# Redesigning a minibinder for ribonuclease P protein

The target is the ribonuclease P protein component from Bacteroidota.

Target sequence: MRPFGFPKSERLNSKKSIETIFLSGKSAFYFPLKAIFTLEDLTGEQAPSQALFVVPKKRFKRAVDRNKLRRRIRESYRLNKHLLNSWCLENKKLIKIAIIYITSEECDYSVIEKAIERLIIEITLNPETNQLTEESK

Starting binder: EEYEMSEEQKELFERVYRRYPDRLEVFIELMYEYVPEEKVEAKIARVLSKYLEKKSELKDEELDKEVHQELVFALIDLLFSQ

Here is the predicted structure of the unmutated complex.
């Protein structure tokens, strides 16, 4: 397995996990990306993070363009996920995250990578920001 | 495209969409990636019809929450049945 691989255990593909994210997930934003995520207690030998990546069809009609952007987002995440994984392990948390491209412009890789880093920082360094989405209970 | 939503269905969908824009919009776009658009649209229309029949039984906020939940459940069931 490659050291920066995206193994099956880190893919968000559980029916229930996807339901929970899109019913009650918390949000973080850094242009051109939005993250919707849940945190739960990490138990056993689970991977500390599970992710999926969305490039909306309404913004990019051709599948080749969507796949290109999705690969850029996934690659950026793969190279930076160690920061998120370390935080999760230290705090005994499992994060389930959907990362969404929210513009119709094809951004350069460096813009996408900066957004990934900033989203991880927002999620891991500001737990009180995560609590702001709970005010609407 | 074989199915057209009624104006009442469109209005309910738009209201629910405005109430849950981050979660519902992204979720629908995820479904379009993996499920044919016409199947997604037909399933949405069926959920909306069910809840239009219940419109007078629930407050708008409660109705919109239930519609959002059922859209997520029904479309995920559709996705996993592919």
């Amino acid at each position: 397995m490659r050291p920066f691989g995206f193994p099956k255990s880190e893919r968000l593909n559980s029916k229930k996990s996807i339901e929970t994210i899109f019913l009650s997930g918390k949000s973080a934003f850094y242009f051109p990306l939005k993250a919707i995520f849940t945190l739960e207690d990490l138990t056993g030998e689970q991977a500390p993070s599970q992710a999926l990546f969305v490039v909306p069809k309404k913004r990019f009609k051709r599948a080749v363009d969507r796949n290109k952007l999705r690969r850029r987002i996934r690659e950026s995440y793969r190279l930076n996920k160690h920061l998120l994984n370390s935080w999760c392990l230290e705090n005994k948390k499992l994060i389930k995250i959907a990362i969404i491209y929210i513009t119709s412009e094809e951004c350069d890789y460096s813009v996408i990578e900066k957004a990934i880093e900033r989203l991880i920082i927002e999620i891991t360094l500001n737990p009180e920001t995560n609590q702001l989405t709970e005010e609407s209970k | 495209e074989e199915y057209e939503m009624s104006e009442e269905q469109k209005e309910l969908f738009e209201r629910v969409y405005r109430r849950y824009p981050d979660r519902l919009e992204v979720f629908i776009e995820l479904m379009y990636e993996y499920v044919p658009e016409e199947k997604v649209e037909a399933k949405i229309a069926r959920v909306l019809s069910k809840y239009l029949e219940k419109k007078s039984e629930l407050k708008d906020e409660e109705l919109d929450k239930e519609v959002h939940q059922e859209l997520v459940f029904a479309l995920i069931d559709l996705l996993f049945s592919q």

All structures and outcomes here are computed predictions, not laboratory measurements.

## Step 1: p.Glu29Gly

In binder helix 2, Glu29 rests against target Pro56 and Lys58 and hydrogen-bonds to their loop's backbone. If the binder takes on p.Glu29Gly, its engagement will likely be impaired. No reliable complex emerges; glycine may sacrifice both packing and helix stability.

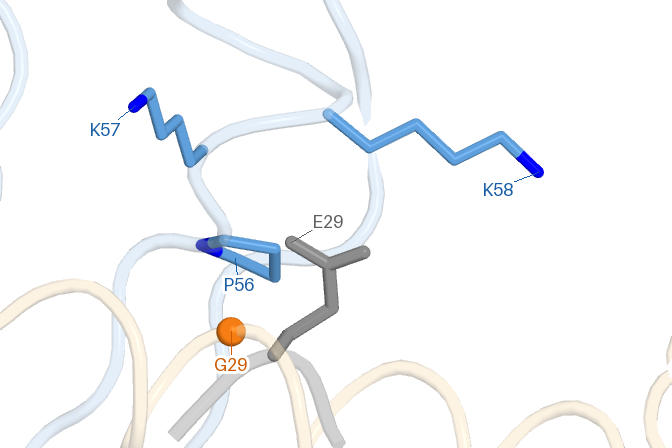
The p.Glu29Gly site, with the old side chain gray, the new residue orange, and target Pro56, Lys57 and Lys58 blue. Each close-up shows one of several predicted models, with close polar atoms joined by dashes; some don't hold up in repeat predictions, and the text doesn't count them.

## Step 2: p.Phe80Glu

Phe80, in binder helix 4, leans on target Lys15. The p.Phe80Glu variant is predicted to bind worse. Its placement is uncertain, but nonpolar contact with this lysine may matter more here than an opposite charge.

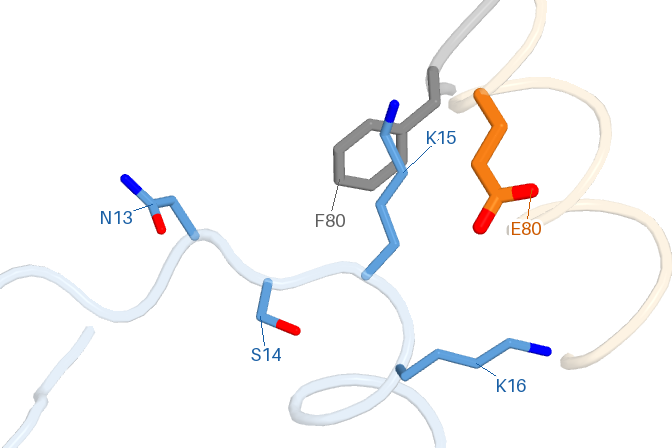
The p.Phe80Glu site near target Asn13 through Lys16.

## Step 3: p.Leu30Tyr

Binder Leu30, in helix 2, touches target Phe22. With p.Leu30Tyr, predicted affinity climbs sharply, and this becomes the working design. Tyrosine reaches target Ile18 and the strand residues Leu52 and Val54, so its larger ring probably covers this hydrophobic surface more fully.

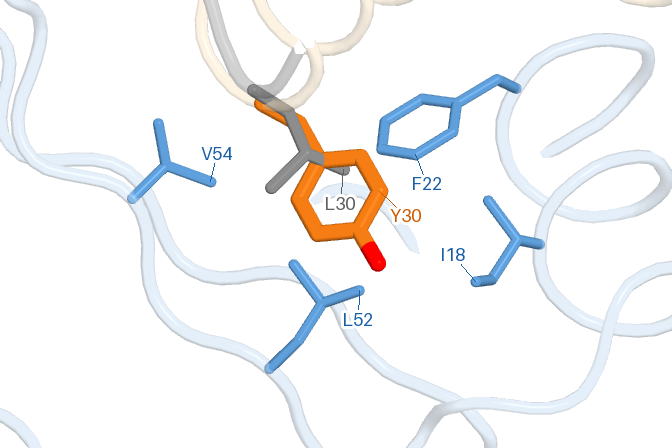
The p.Leu30Tyr site with target Ile18, Phe22, Leu52 and Val54.

## Step 4: p.Phe27Leu

Binder Phe27 sits against target Phe22. Substituting leucine is expected to improve binding, so it stays. Leu27 keeps that contact, while binder Phe80 gains target Asn13 and binder Arg23 leaves target Leu23 and Ser24. The smaller side chain may let the helices settle differently.

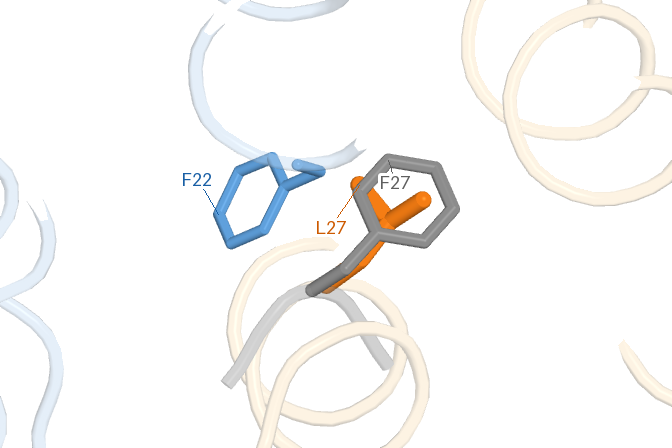
The p.Phe27Leu site beside target Phe22.

## Step 5: p.Arg23Leu

Binder Arg23 now contacts target Phe22 and Gly25, hydrogen-bonding to the latter's backbone. Judged against the working design, the p.Arg23Leu variant's predicted hold is much looser. Leucine retains only Phe22, suggesting a cost for losing Gly25 with nothing in exchange.

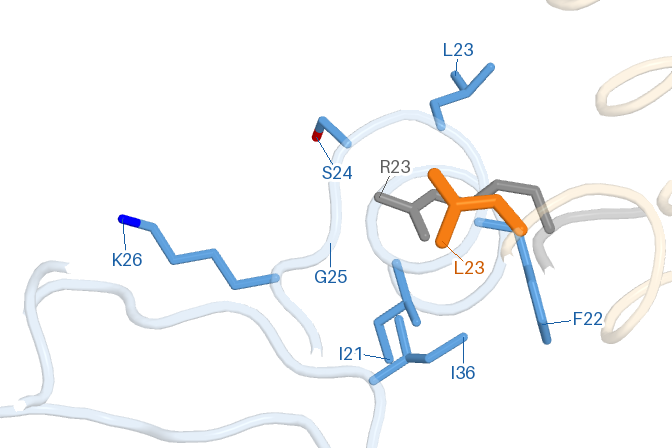
The p.Arg23Leu site with target Phe22, Gly25 and their neighbors.

## Step 6: p.Ile76Phe

In binder helix 4, Ile76 nestles against target Lys15, Ile18 and Glu19. If it becomes phenylalanine, engagement will likely be severely impaired. There is no dependable bound structure, though the rigid ring may be too bulky here.

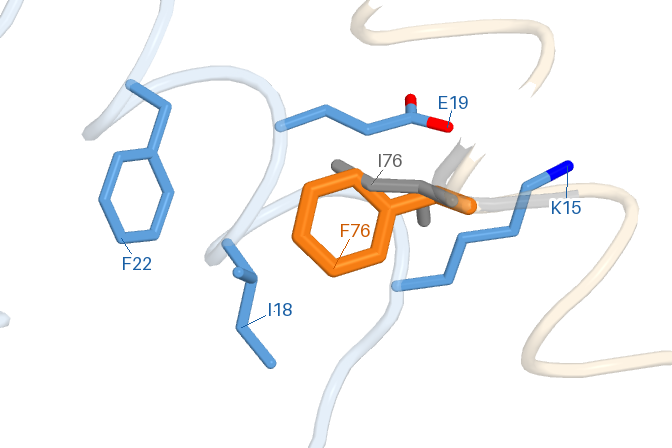
The p.Ile76Phe site with target Lys15, Ile18, Glu19 and Phe22.

## Step 7: p.Asp22Glu

Asp22, in a binder loop, forms a salt bridge with target Lys34. For the p.Asp22Glu variant, modelled binding is worse. The bridge survives and binder Arg23 gains a backbone hydrogen bond to target Leu23, but binder His68 loses its bond to target Phe22. The extra length may shift the fit.

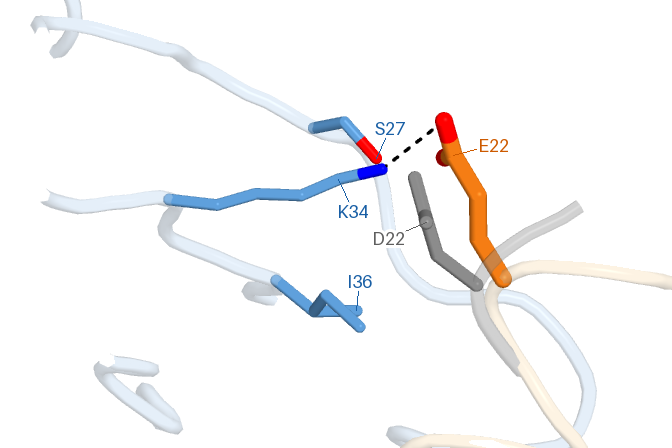
The p.Asp22Glu site with target Ser27, Lys34 and Ile36.

## Step 8: p.Val26Glu, p.Glu33Ile and p.Asp77Glu

Binder Val26 touches target Phe22, Ile36 and Ile100. Binder Glu33 pairs with target Arg66 and Arg70, and Asp77 with target Lys15. With all three substitutions, predicted affinity drops steeply and no convincing complex forms. Burying a charge and removing salt bridges are plausible causes, but cannot be separated.

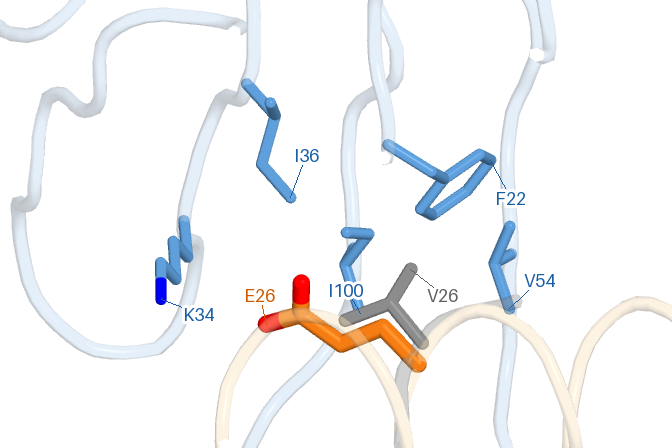
The p.Val26Glu site with target Phe22, Ile36 and Ile100.

## Step 9: p.Asp22Tyr, p.Glu29Ala and p.Tyr30His

Binder Asp22 pairs with target Lys34, Glu29 meets the target's Pro56–Lys58 loop, and Tyr30 covers target Leu52 and Val54. Together, the substitutions make predicted binding far worse. The new residues still touch target Lys34, Pro56 and Val54, but lose the salt bridge, a backbone hydrogen bond and some packing. Any of these losses could contribute.

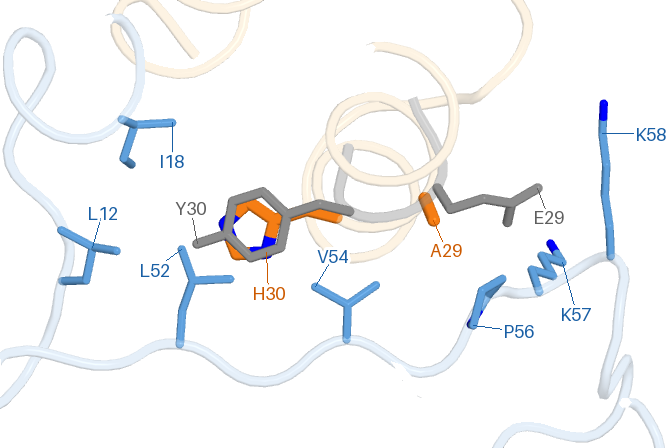
The p.Glu29Ala and p.Tyr30His sites with target Leu52, Val54 and Pro56 through Lys58.

## Step 10: p.Ile76Val

Binder Ile76 still contacts target Lys15, Ile18 and Glu19. Compared with the working design, p.Ile76Val gives a firmer computed hold and is carried forward. Valine keeps Lys15 and Glu19 but drops Ile18. Alongside the phenylalanine result, this suggests a cramped site.

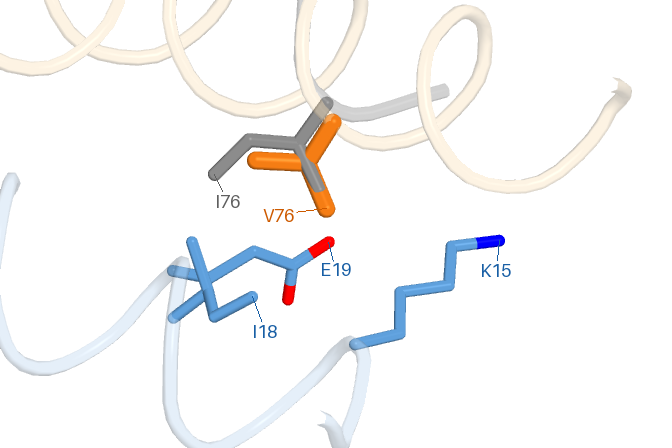
The p.Ile76Val site with target Lys15, Ile18 and Glu19.

## Step 11: p.Glu25Asp, p.Asp77Glu and p.Leu79Phe

Binder Glu25 and Asp77 pair with target Lys58 and Lys15 respectively, while Leu79 grazes target Ile18. If the binder takes on these substitutions, engagement will likely suffer greatly. Glu77 keeps its bridge, but neither Asp25 nor Phe79 makes lasting contact. The missing Lys58 bridge may matter, though no substitution is isolated.

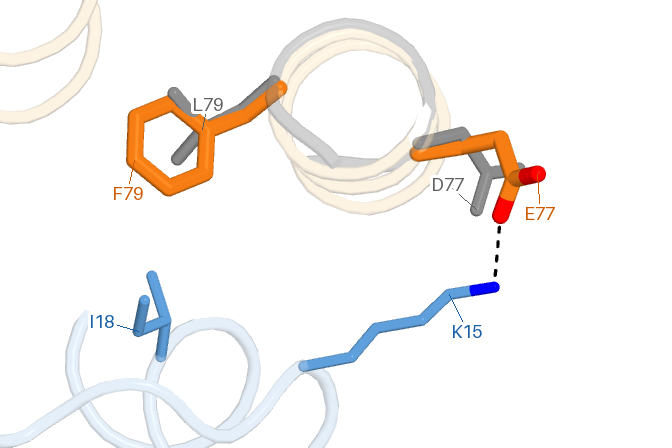
The p.Asp77Glu and p.Leu79Phe sites with target Lys15 and Ile18.

## Step 12: p.Arg23Leu, p.Glu25Asp and p.Glu66Ala

Binder Arg23 touches target Phe22 and Gly25, Glu25 pairs with target Lys58, and Glu66 has no consistent target partner. This triple variant is predicted to bind better and becomes the working design.

Binder Leu23 now reaches target Phe22, Gly25 and Ile36, Asp25 keeps the salt bridge, and binder His68 gains a hydrogen bond to the backbone of target Leu23. Both p.Arg23Leu and p.Glu25Asp featured in earlier setbacks, so their effects appear to depend on context. The contacts do not explain what Ala66 contributes.

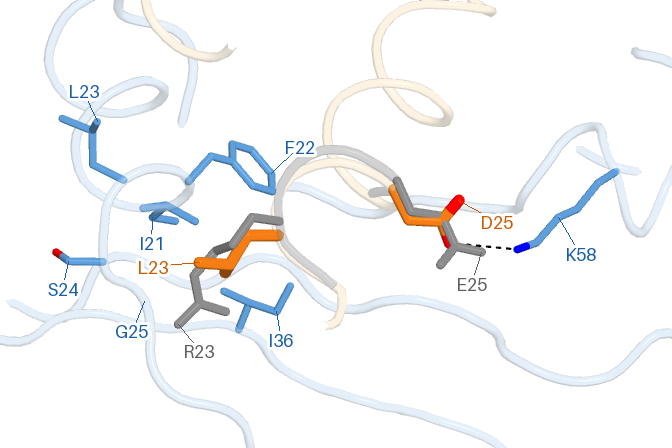
The p.Arg23Leu and p.Glu25Asp sites with target Phe22, Gly25, Ile36 and Lys58.

## Step 13: p.Leu23Ile, p.Glu37Asp and p.Phe73His

Binder Leu23 meets target Phe22, Gly25 and Ile36, Glu37 pairs with target Lys57, and Phe73 lies on target Glu19 and Leu23. Where all three change, modelled affinity falls sharply. Asp37 keeps its bridge, but Ile23 retains only Phe22, and His73 trades packing for a hydrogen bond to Glu19. Reduced nonpolar contact is a possible cause.

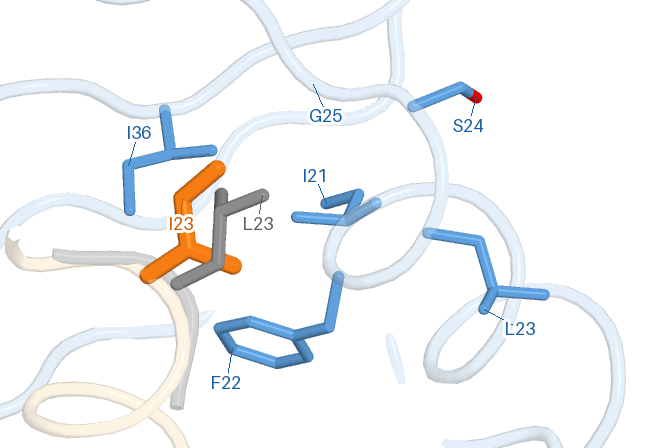
The p.Leu23Ile site with target Phe22, Gly25 and Ile36.

## Step 14: p.Asp22Gln

Binder Asp22 still pairs with target Lys34. Substituting glutamine is expected to weaken binding. The neutral amide only brushes Lys34, and binder His68 loses its bond to target Leu23. Given the glutamate result, both charge and length seem to count.

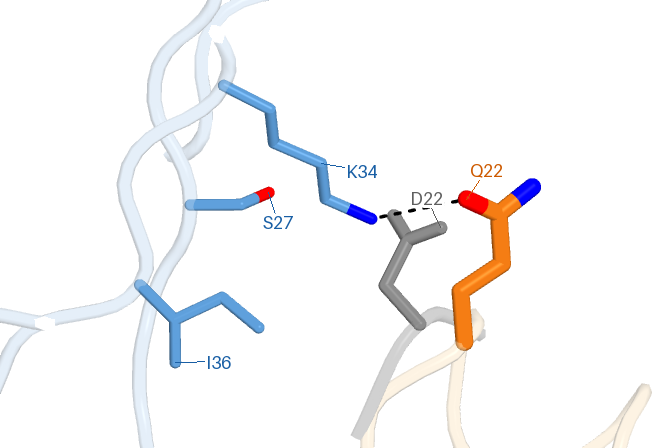
The p.Asp22Gln site with target Ser27, Lys34 and Ile36.

## Step 15: p.Val26Lys

Binder Val26 sits among target Phe22, Ile36 and Ile100. Against the working design, the p.Val26Lys variant's predicted hold is far looser. Lysine loses Phe22, and despite some gains elsewhere, binder Asp25 and Glu29 lose polar bonds to target Lys58 and Lys57. A long, charged side chain probably fits poorly on this hydrophobic patch.

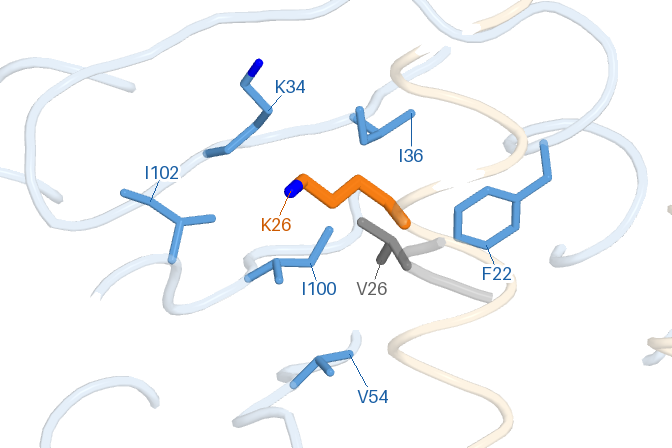
The p.Val26Lys site with target Phe22, Ile36 and Ile100.

## Step 16: p.Glu29Gln

Binder Glu29 lies against target Pro56 and Lys58 and hydrogen-bonds to the Lys57 backbone. With p.Glu29Gln, engagement will likely be about the same, so the working design keeps glutamate. Glutamine preserves the packing but loses the bond, while the backbone of binder Tyr32 gains one to Lys57. Packing may matter more here than charge.

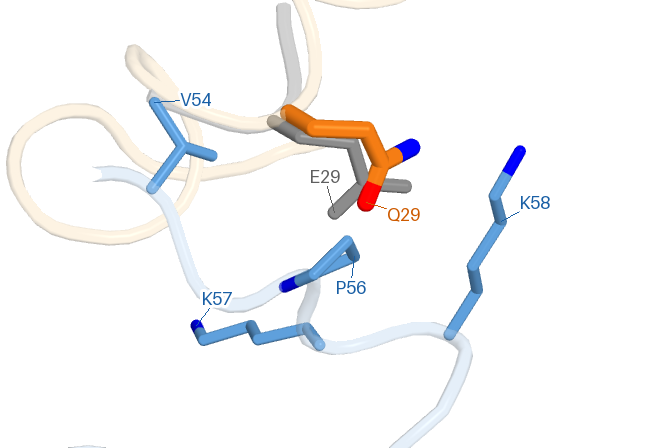
The p.Glu29Gln site with target Val54 and Pro56 through Lys58.

## The resulting design

The best design comes from step 12 and is predicted to bind far better than the start. It carries p.Arg23Leu, p.Glu25Asp, p.Phe27Leu, p.Leu30Tyr, p.Glu66Ala and p.Ile76Val.

Final binder: EEYEMSEEQKELFERVYRRYPDLLDVLIEYMYEYVPEEKVEAKIARVLSKYLEKKSELKDEELDKAVHQELVFALVDLLFSQ

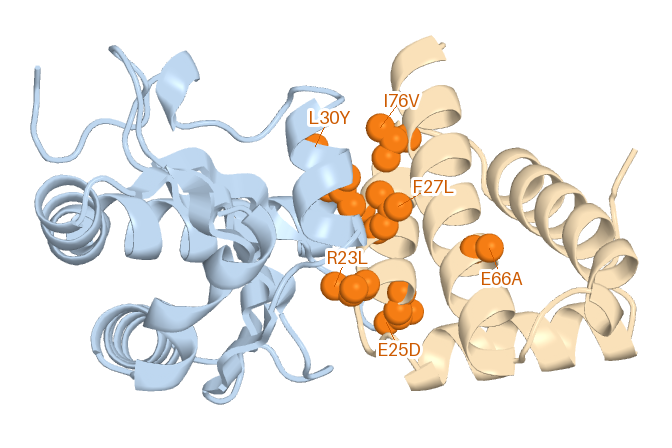
The final complex, with the target pale blue, the binder pale orange and substituted side chains as orange spheres.

## What this target wants

The predictions favor a hydrophobic center on binder helix 2. Tyr30, the clearest large gain, covers target Leu52 and Val54, while Val26 and Leu27 meet target Phe22. Binder Leu23 joins them, but is favored only alongside other substitutions. On helix 4, the models prefer a compact Val76 and retain aromatic Phe73 and Phe80.

Around this center, the favored design pairs acidic side chains with basic target residues: Asp22 with Lys34, Asp25 with Lys58, Glu33 with Arg66 and Arg70, Glu37 with Lys57, and Asp77 with Lys15. Of these, only Asp22 is tested alone. Binder position 29 accepts glutamate or glutamine, both long enough to lie along the target loop.

The predictions argue against charge at binder position 26, glycine at 29, a bulky ring at 76, glutamate at 80, and lengthening or neutralizing Asp22.